Interviewer: The target is the Caenorhabditis elegans regulator of G-protein signaling rgs-2: MRLLTCDCTFMGQKHSGSVSVEKKNQENDGPPTYEIVFGWSQSFENLMKHRAGQKYFAEFLKGEYSDENILFWQACEELKREKNAEKIEEKARIIYEDFISILSPKEVSLDSRVREIVNTNMGRPSASTFDEAQNQIYTLMQRDSYPRFLASNIYKTVMGTFGIKEEAV

The starting nanobody, numbered sequentially, is: EVQLVESGGGLVQPGRSLTLSCAASGFGSGMPYVGWYRQAPGKQRELVAAIIFGLEILADSVKGRFTISRDNAKNSIYLQMNSLRPEDTALYYCARFILDEDGEITRVWGQGTQVTVSS

The predicted pose of the binder on its target:
Amino acid sequence: MRLLTCDCTFMGQKHSGSVSVEKKNQENDGPPTYEIVFGWSQSFENLMKHRAGQKYFAEFLKGEYSDENILFWQACEELKREKNAEKIEEKARIIYEDFISILSPKEVSLDSRVREIVNTNMGRPSASTFDEAQNQIYTLMQRDSYPRFLASNIYKTVMGTFGIKEEAV
Amino acid sequence: EVQLVESGGGLVQPGRSLTLSCAASGFGSGMPYVGWYRQAPGKQRELVAAIIFGLEILADSVKGRFTISRDNAKNSIYLQMNSLRPEDTALYYCARFILDEDGEITRVWGQGTQVTVSS
């Protein structure tokens, strides 16, 4: 079983058509600031587009023994960035074995209709093989895990570092 | 009990660099929350940088100029300060964060090290 780490920016749709000189450096990569961390509470999209946001959210999900969802989502994002047809097929097979197979210990929960779509797409894998499944898992995380993350000690600690309550030594 | 001792402060000219060090005793593998704060005259203490679960957090005002790091073997945390400006003048404190059972943060402070940036 193989865990895929995402070295992507949440703004991956900006890769098409032109070179973006600063897509990685200004909004979605590097150490987050107060406004970025506060923005994570404003929408799940804000949390998931930032690399540190994904890492803190993944840390939260590990503590709940449910990090397969974000690992799957990240693997799908990496697949979308792959341009080599042989590598696309290889990565799609690994994603399927790691997250879709009912025998996998990291199987994500998909309804039967979405699972059937994935199974059909595996006949001719592409960068979009898992789009429907990825969207279902994204929505699941947004509705279920995200509110608990915002209430978690992880998010409270990160936000709390910016707030000041004077403490004696 | 964690004890924190800051060093490395001083008087420097604008545009120069300094490295602050914080030596800690009592750092254990279960204490992942460390940071640097600063307090300018007449202002409240503010976050400069922190490491939370191994990930860096920075204040907007120092992004791109300051870097925090941690050396667990030496029980030390560092603040590399580049491109210093007069508004960086402050007493700099090392901090260790403690979460209580209710999730509230308590900070254990060092005594501070003065950084003065002046031409």

Designer: All structures and binding effects here come from computation, not measurement.

Interviewer: The binder's D102 makes a backbone hydrogen bond to target K156. Does D to W at position 102 strengthen or weaken the complex?

Designer: It is predicted to weaken it. The tryptophan only grazes target N153 and K156, so it seems to give up a hydrogen bond without burying its ring in return.

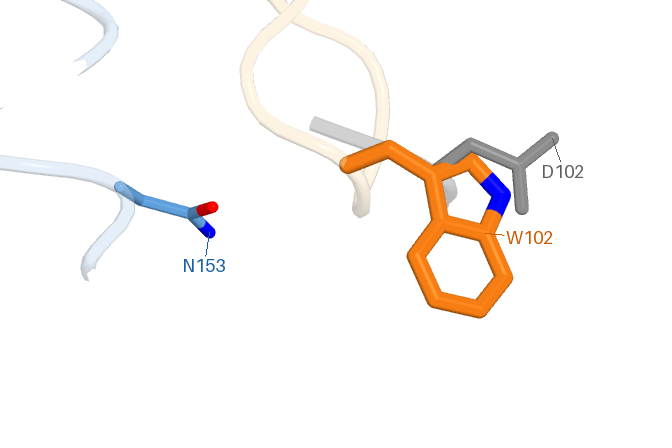
D to W at position 102 near target N153, with the old side chain gray, the new one orange and the target blue. Only one of the repeated predictions is pictured each time, with dashes for its possible hydrogen bonds; the text counts only contacts that most of the models share.

Interviewer: Binder I57, in CDR2, rests against target V158 and F162. Is I to R at position 57 beneficial, detrimental or neutral?

Designer: Highly detrimental, by prediction. No reliable binding pose emerges, probably because a long, charged side chain suits this hydrophobic patch poorly.

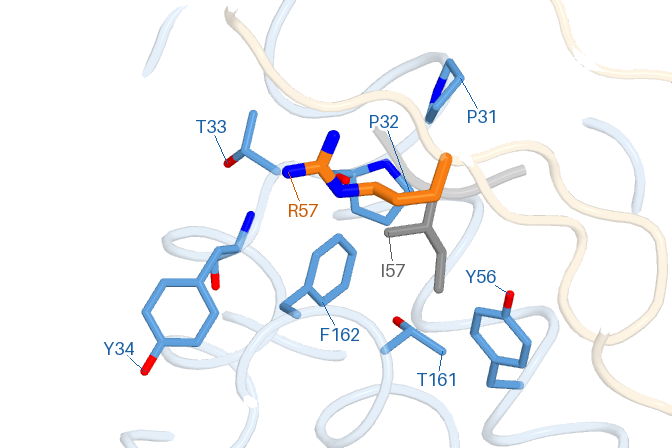
I to R at position 57, with target P32, Y56, T161 and F162.

Interviewer: Binder Y33 grazes target T157, while binder L58 lies against target P31 and shares a backbone hydrogen bond with P32. Do Y to N at position 33 and L to Y at position 58 improve affinity?

Designer: No, predicted affinity is about steady, so the starting design stays. The asparagine still grazes target T157, and the new tyrosine keeps P31 but loses the backbone bond. New framework contacts with target E167 may compensate.

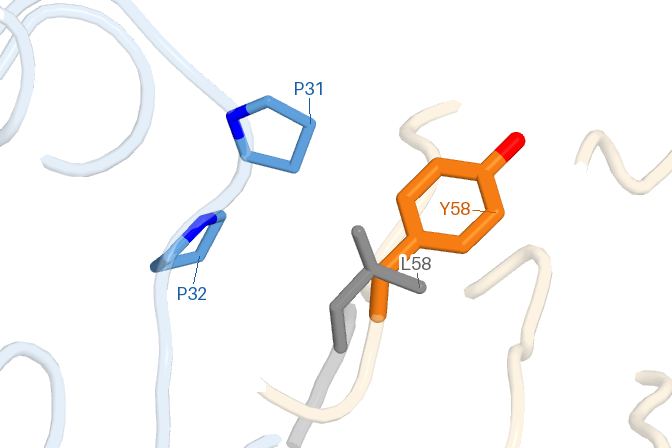
L to Y at position 58, with target P31 and P32.

Interviewer: Binder L55 touches target K55 and Y56, and binder L58 holds target P31 and P32. Would L to W at position 55 with L to F at position 58 tighten or loosen the grip?

Designer: Loosen it greatly, as modelled. The binder has no convincing placement. The rings may be too bulky, though neither can be blamed alone.

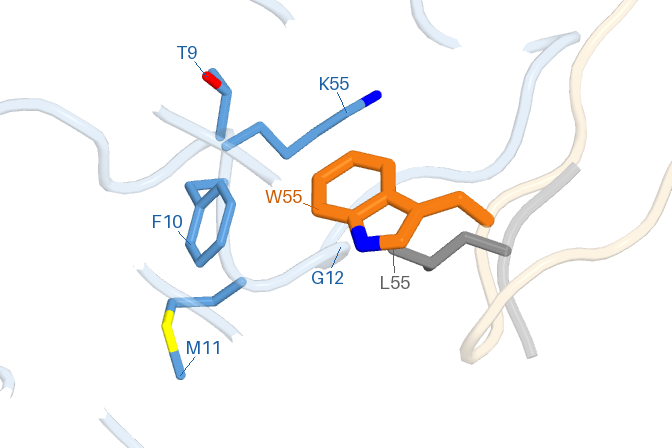
L to W at position 55, with the old binder overlaid on the new pose beside target F10, M11 and K55.

Interviewer: Binder R107, in CDR3, hydrogen-bonds to the target backbone at G160 and G163. Assess whether R to F at position 107 damages binding when paired with L to M at position 55, beside target K55 and Y56.

Designer: It does; predicted binding suffers. Methionine keeps leucine's partners, while phenylalanine trades the hydrogen bonds for packing against target I164. The pose shifts and binder L58 loses its backbone bond, which may contribute.

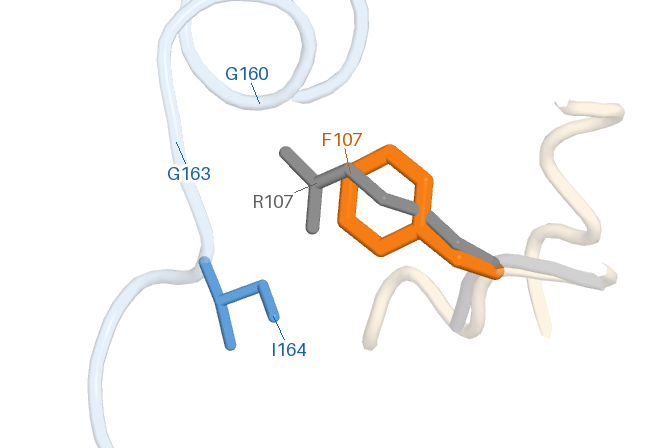
R to F at position 107, with the old binder overlaid on the new pose beside target G160, G163 and I164.

Interviewer: Binder E56 touches target P31, and binder I57 touches target V158 and F162. Rate E to M at position 56 with I to F at position 57 as positive, negative or null for affinity.

Designer: Negative, the prediction says, and the pose is uncertain. Phenylalanine may crowd the patch, but its effect can't be separated from methionine's.

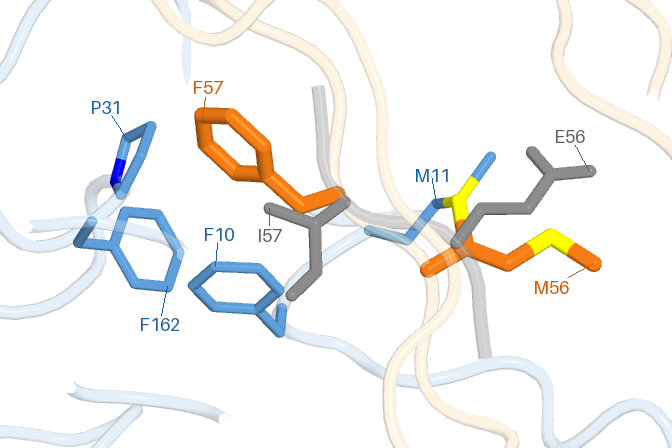
E to M at position 56 and I to F at position 57, with the old binder overlaid on the new pose beside target F10, M11, P31 and F162.

Interviewer: Binder L58 meets target P31 and P32, while binder D100 has no steady partner. Do L to Y at position 58 and D to L at position 100 strengthen or weaken the complex?

Designer: They weaken the modelled complex. Tyrosine keeps both the packing and the backbone bond, and the new leucine finds no partner. Binder D102 loses its bond to target K156, but other contacts form, leaving the cause unclear.

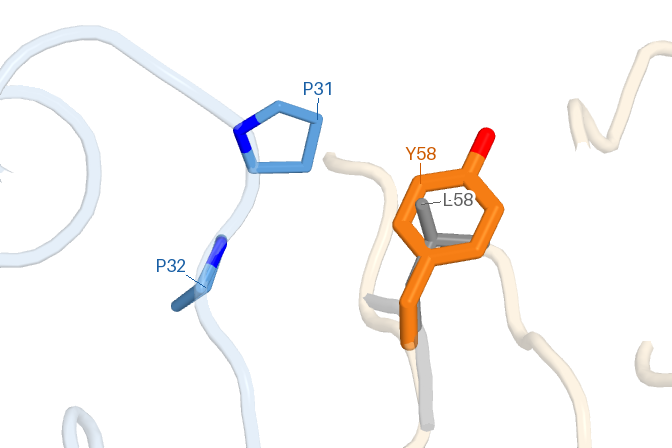
L to Y at position 58, beside target P31 and P32.

Interviewer: Binder G30 makes no lasting contact, and binder I57 sits on target V158 and F162. Choose a label for G to D at position 30 with I to L at position 57: beneficial, detrimental or neutral.

Designer: Beneficial, as predicted binding goes, and both enter the best design so far. Leucine keeps those partners and adds target P32, Y56 and T161, while aspartate stays unengaged. Branching farther from the backbone probably fits the patch better, though no variant isolates it.

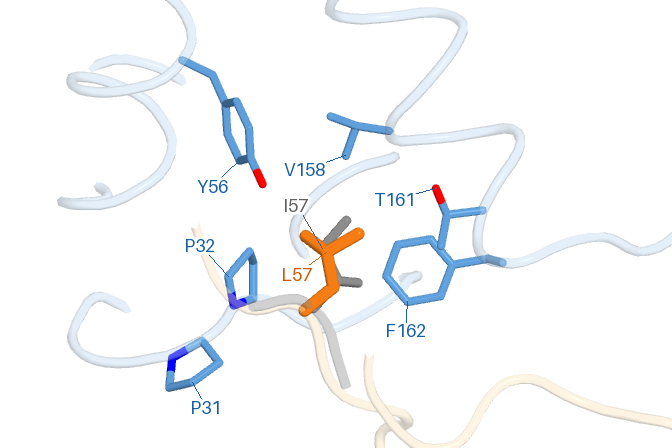
I to L at position 57, with target P32, Y56, V158, T161 and F162.

Interviewer: Binder L55 now touches target K55 and Y56, with a backbone hydrogen bond to the latter. Does L to I at position 55 improve affinity?

Designer: Yes, computed affinity improves, and the substitution is kept. Isoleucine preserves those contacts and also reaches target A52, suggesting that its shape sits more snugly against this helix.

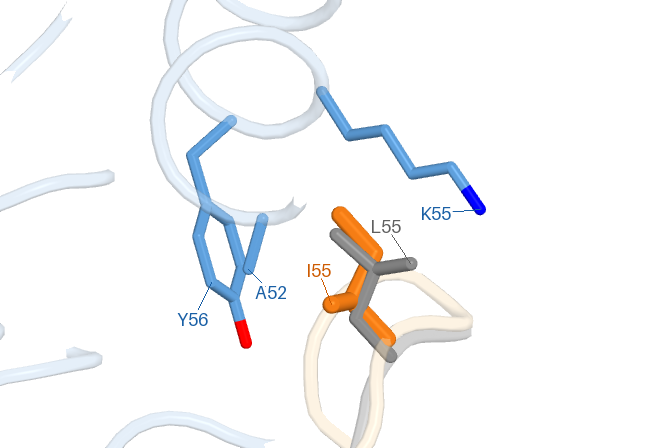
L to I at position 55, with target A52, K55 and Y56.

Interviewer: Binder D102 bonds to target K156. Binder R107 bonds to the backbone of target G160, T161 and G163 and touches I164. Would D to S at position 102 with R to H at position 107 tighten or loosen the grip?

Designer: They are expected to loosen it. Serine only brushes target N153 and K156, and histidine makes a backbone bond with target V169 instead. New contacts along the target's tail apparently don't make up for the losses.

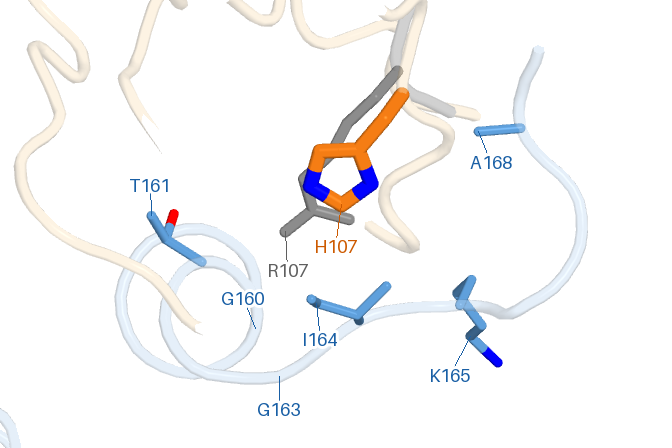
R to H at position 107, with target G160, T161, G163, I164 and A168.

Interviewer: Binder F53 contacts target Y56, I154 and T157, and binder I105 contacts target T157, G160 and T161. Do F to L at position 53 and I to V at position 105 damage binding?

Designer: They don't; predicted binding improves slightly, and both carry forward. Leucine keeps target Y56, valine keeps target T157, and binder I52 gains packing against that same tyrosine. With several contacts lost, the small gain has no clear explanation.

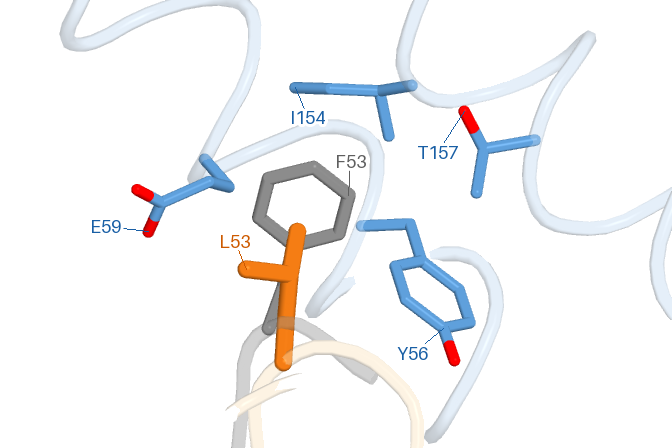
F to L at position 53, with target Y56, E59, I154 and T157.

Interviewer: Binder I55 lies against target A52, K55 and Y56, and binder L58 against target P31 and P32. How do you rate I to T at position 55 with L to Y at position 58?

Designer: Strongly negative for predicted affinity, with no dependable pose. Threonine offers the helix less hydrophobic surface, but the tyrosine could also be responsible.

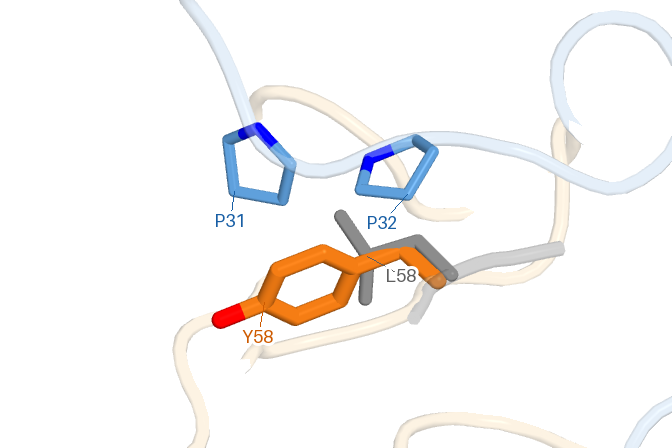
L to Y at position 58, near target P31 and P32.

Interviewer: Does L to Y at position 58 alone strengthen or weaken the complex? The leucine touches target P31 and shares a backbone bond with P32.

Designer: It sharply weakens the predicted complex. Tyrosine still touches target P31, but the backbone bond goes, and binder I52 and L57 lose their packing against target Y56. The ring may unseat CDR2 here, although an earlier variant loses that bond without a net penalty.

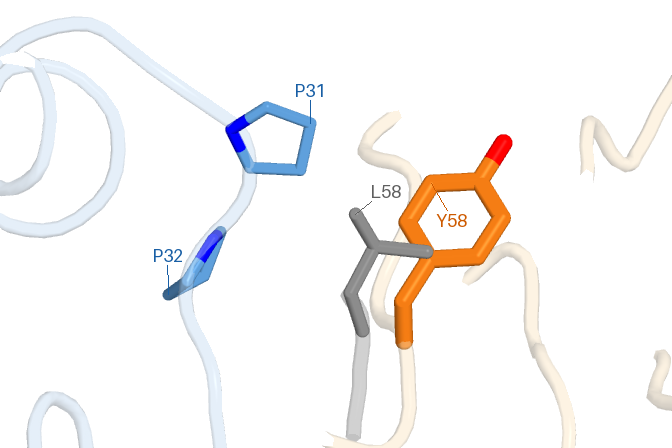
L to Y at position 58, shown with target P31 and P32.

Interviewer: Take L to T at position 58, at that same site, with R to K at position 107, where arginine engages target G160, T161, G163 and I164. Beneficial, detrimental or neutral?

Designer: About neutral in the prediction, so neither is kept. Threonine preserves leucine's packing and backbone bond, and lysine still bonds to target G160 and G163. Each seems to do much of its predecessor's job.

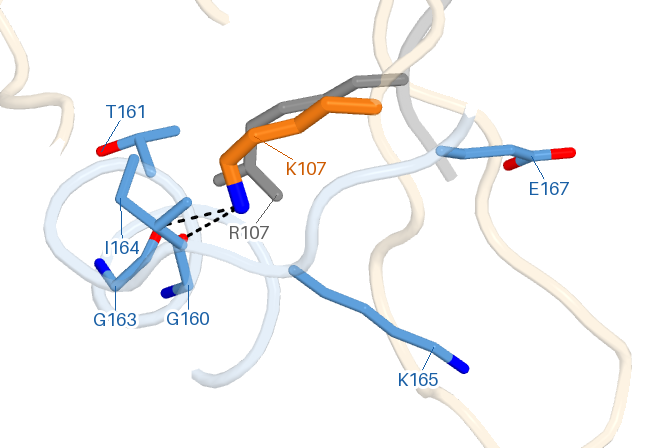
R to K at position 107, with target G160, T161, G163 and I164.

Interviewer: Binder D102 now only brushes target N153, and binder T106 hydrogen-bonds to target E167. Do D to K at position 102 and T to H at position 106 improve affinity?

Designer: No, computed affinity is about steady, and the best design so far stands. Lysine skims target K156, and histidine has no stable partner. Both positions seem peripheral, given that a charge reversal and a lost bond together change so little.

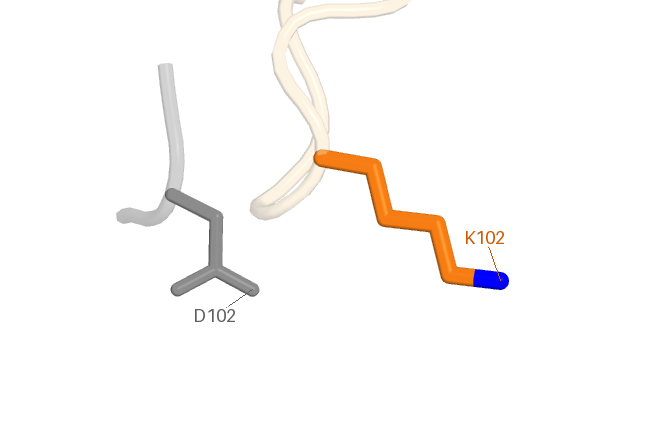
D to K at position 102, with the old binder overlaid on the new pose and no target residue close enough to draw.

Interviewer: Binder L57 nestles among target P32, Y56, V158, T161 and F162, and binder L58 holds target P31 and P32. Would L to Y at position 57 with L to W at position 58 tighten or loosen the grip?

Designer: Loosen it severely, by prediction. No trustworthy pose remains, plausibly because adjacent large rings overfill the space that the leucines occupy.

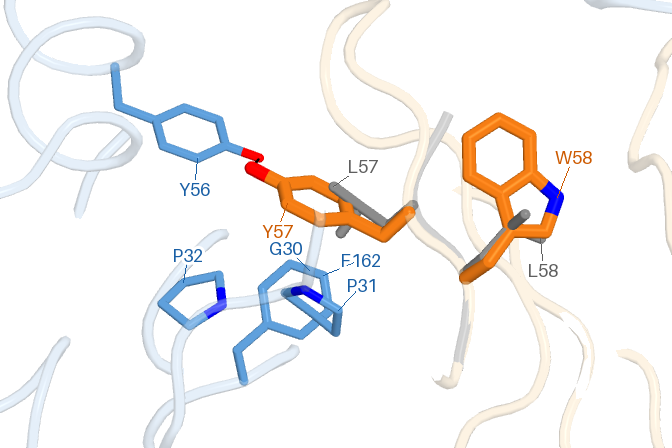
L to Y at position 57 and L to W at position 58, with the old binder overlaid on the new pose beside target P31, P32, Y56 and F162.

Interviewer: Binder R107 bonds to the backbone of target G160, T161 and G163 and leans on I164. Assess whether R to A at position 107 damages binding.

Designer: It doesn't; modelled binding improves, and alanine is kept. Arginine's bonds vanish, but alanine still touches target I164, which gains packing from binder F97 and a hydrogen bond to its backbone from binder Y37. A small side chain probably lets this target loop settle closer.

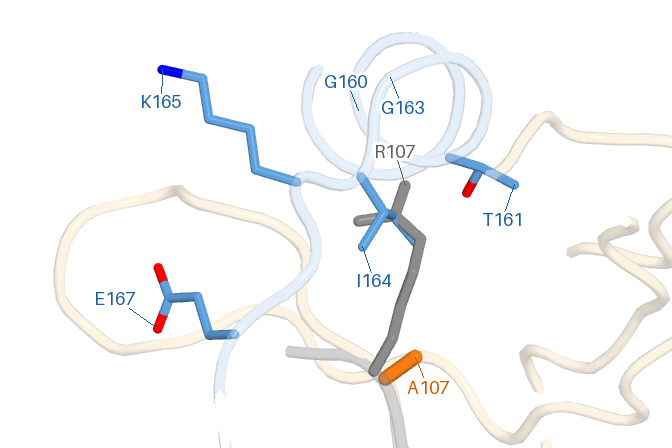
R to A at position 107, with target G160, T161, G163 and I164.

Interviewer: Binder S29 has no steady contact, and binder L58 still holds target P31 and P32. Rate S to F at position 29 with L to Y at position 58 for affinity.

Designer: Strongly negative, as computed. Phenylalanine finds no partner, tyrosine loses the backbone bond to target P32, and binder Y37 loses its bond to target I164. The tyrosine is the likelier cause, given its effect alone.

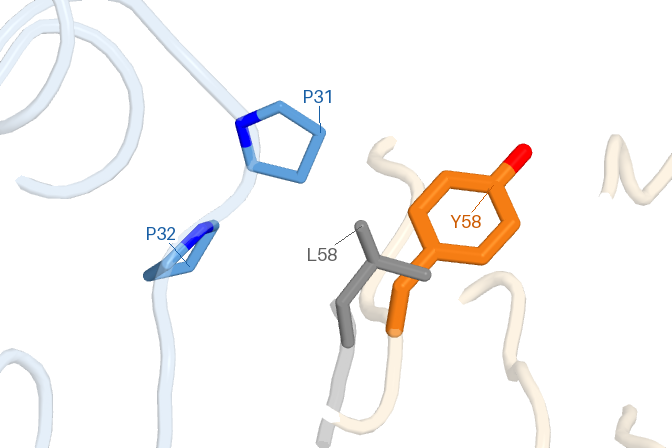
L to Y at position 58, next to target P31 and P32.

Interviewer: Binder A50 lightly touches target T161. Does A to M at position 50 strengthen or weaken the complex?

Designer: It is predicted to weaken it greatly, leaving no credible pose. There is probably too little room there for a long side chain.

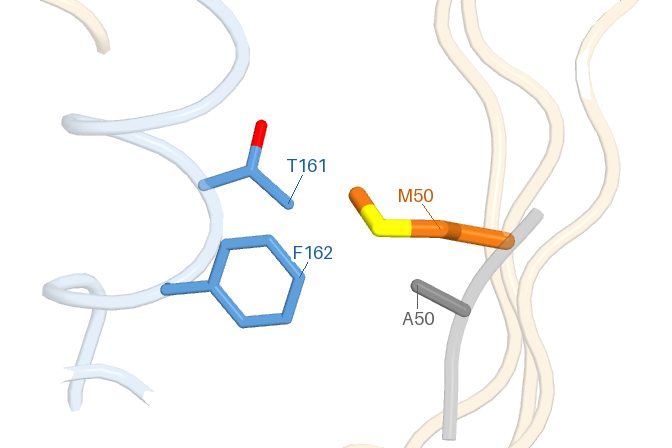
A to M at position 50, with target T161 and F162.

Interviewer: Which design is best overall?

Designer: The one with G to D at position 30, F to L at position 53, L to I at position 55, I to L at position 57, I to V at position 105 and R to A at position 107. Its predicted binding is far better than the starting design's, and its interface is modelled with confidence.

Its sequence is: EVQLVESGGGLVQPGRSLTLSCAASGFGSDMPYVGWYRQAPGKQRELVAAIILGIELLADSVKGRFTISRDNAKNSIYLQMNSLRPEDTALYYCARFILDEDGEVTAVWGQGTQVTVSS

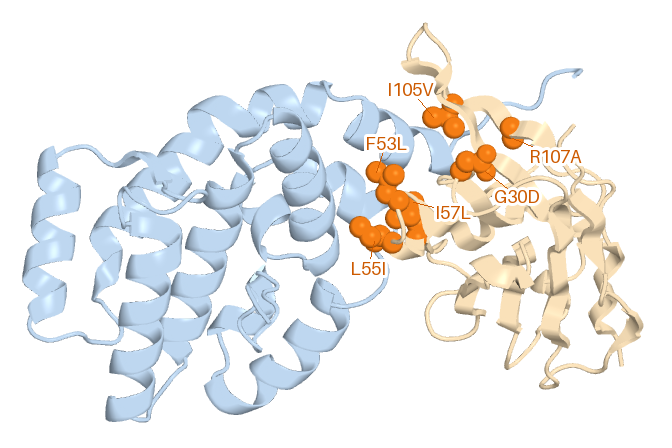
The whole final complex, with the target pale blue, the binder pale orange and the side chains that differ from the start as orange spheres.

Interviewer: What does this target want from a binder?

Designer: The predictions favor medium-sized aliphatic side chains in CDR2. Binder L57 bridges target P32, Y56, V158, T161 and F162, binder I55 fits the helix at target A52, K55 and Y56, and binder I52 contacts target Y56 and T161. Binder L58 packs against target P31 and pairs its backbone with P32, a role threonine also appears able to fill.

They also favor a small residue at binder position 107, where alanine joins binder Y37, F97, V105 and W109 around target I164. Binder Y37 adds hydrogen bonds to the target backbone, and binder L47 covers target T161 and F162.

On the binder, they argue against arginine at position 57, methionine at 50 and tryptophan at 102. Aromatic rings at 58 usually fare badly, and those at 55 and 57 also look unfavorable, though that evidence comes only from paired substitutions. Overall, the predictions favor a close hydrophobic fit over added bulk.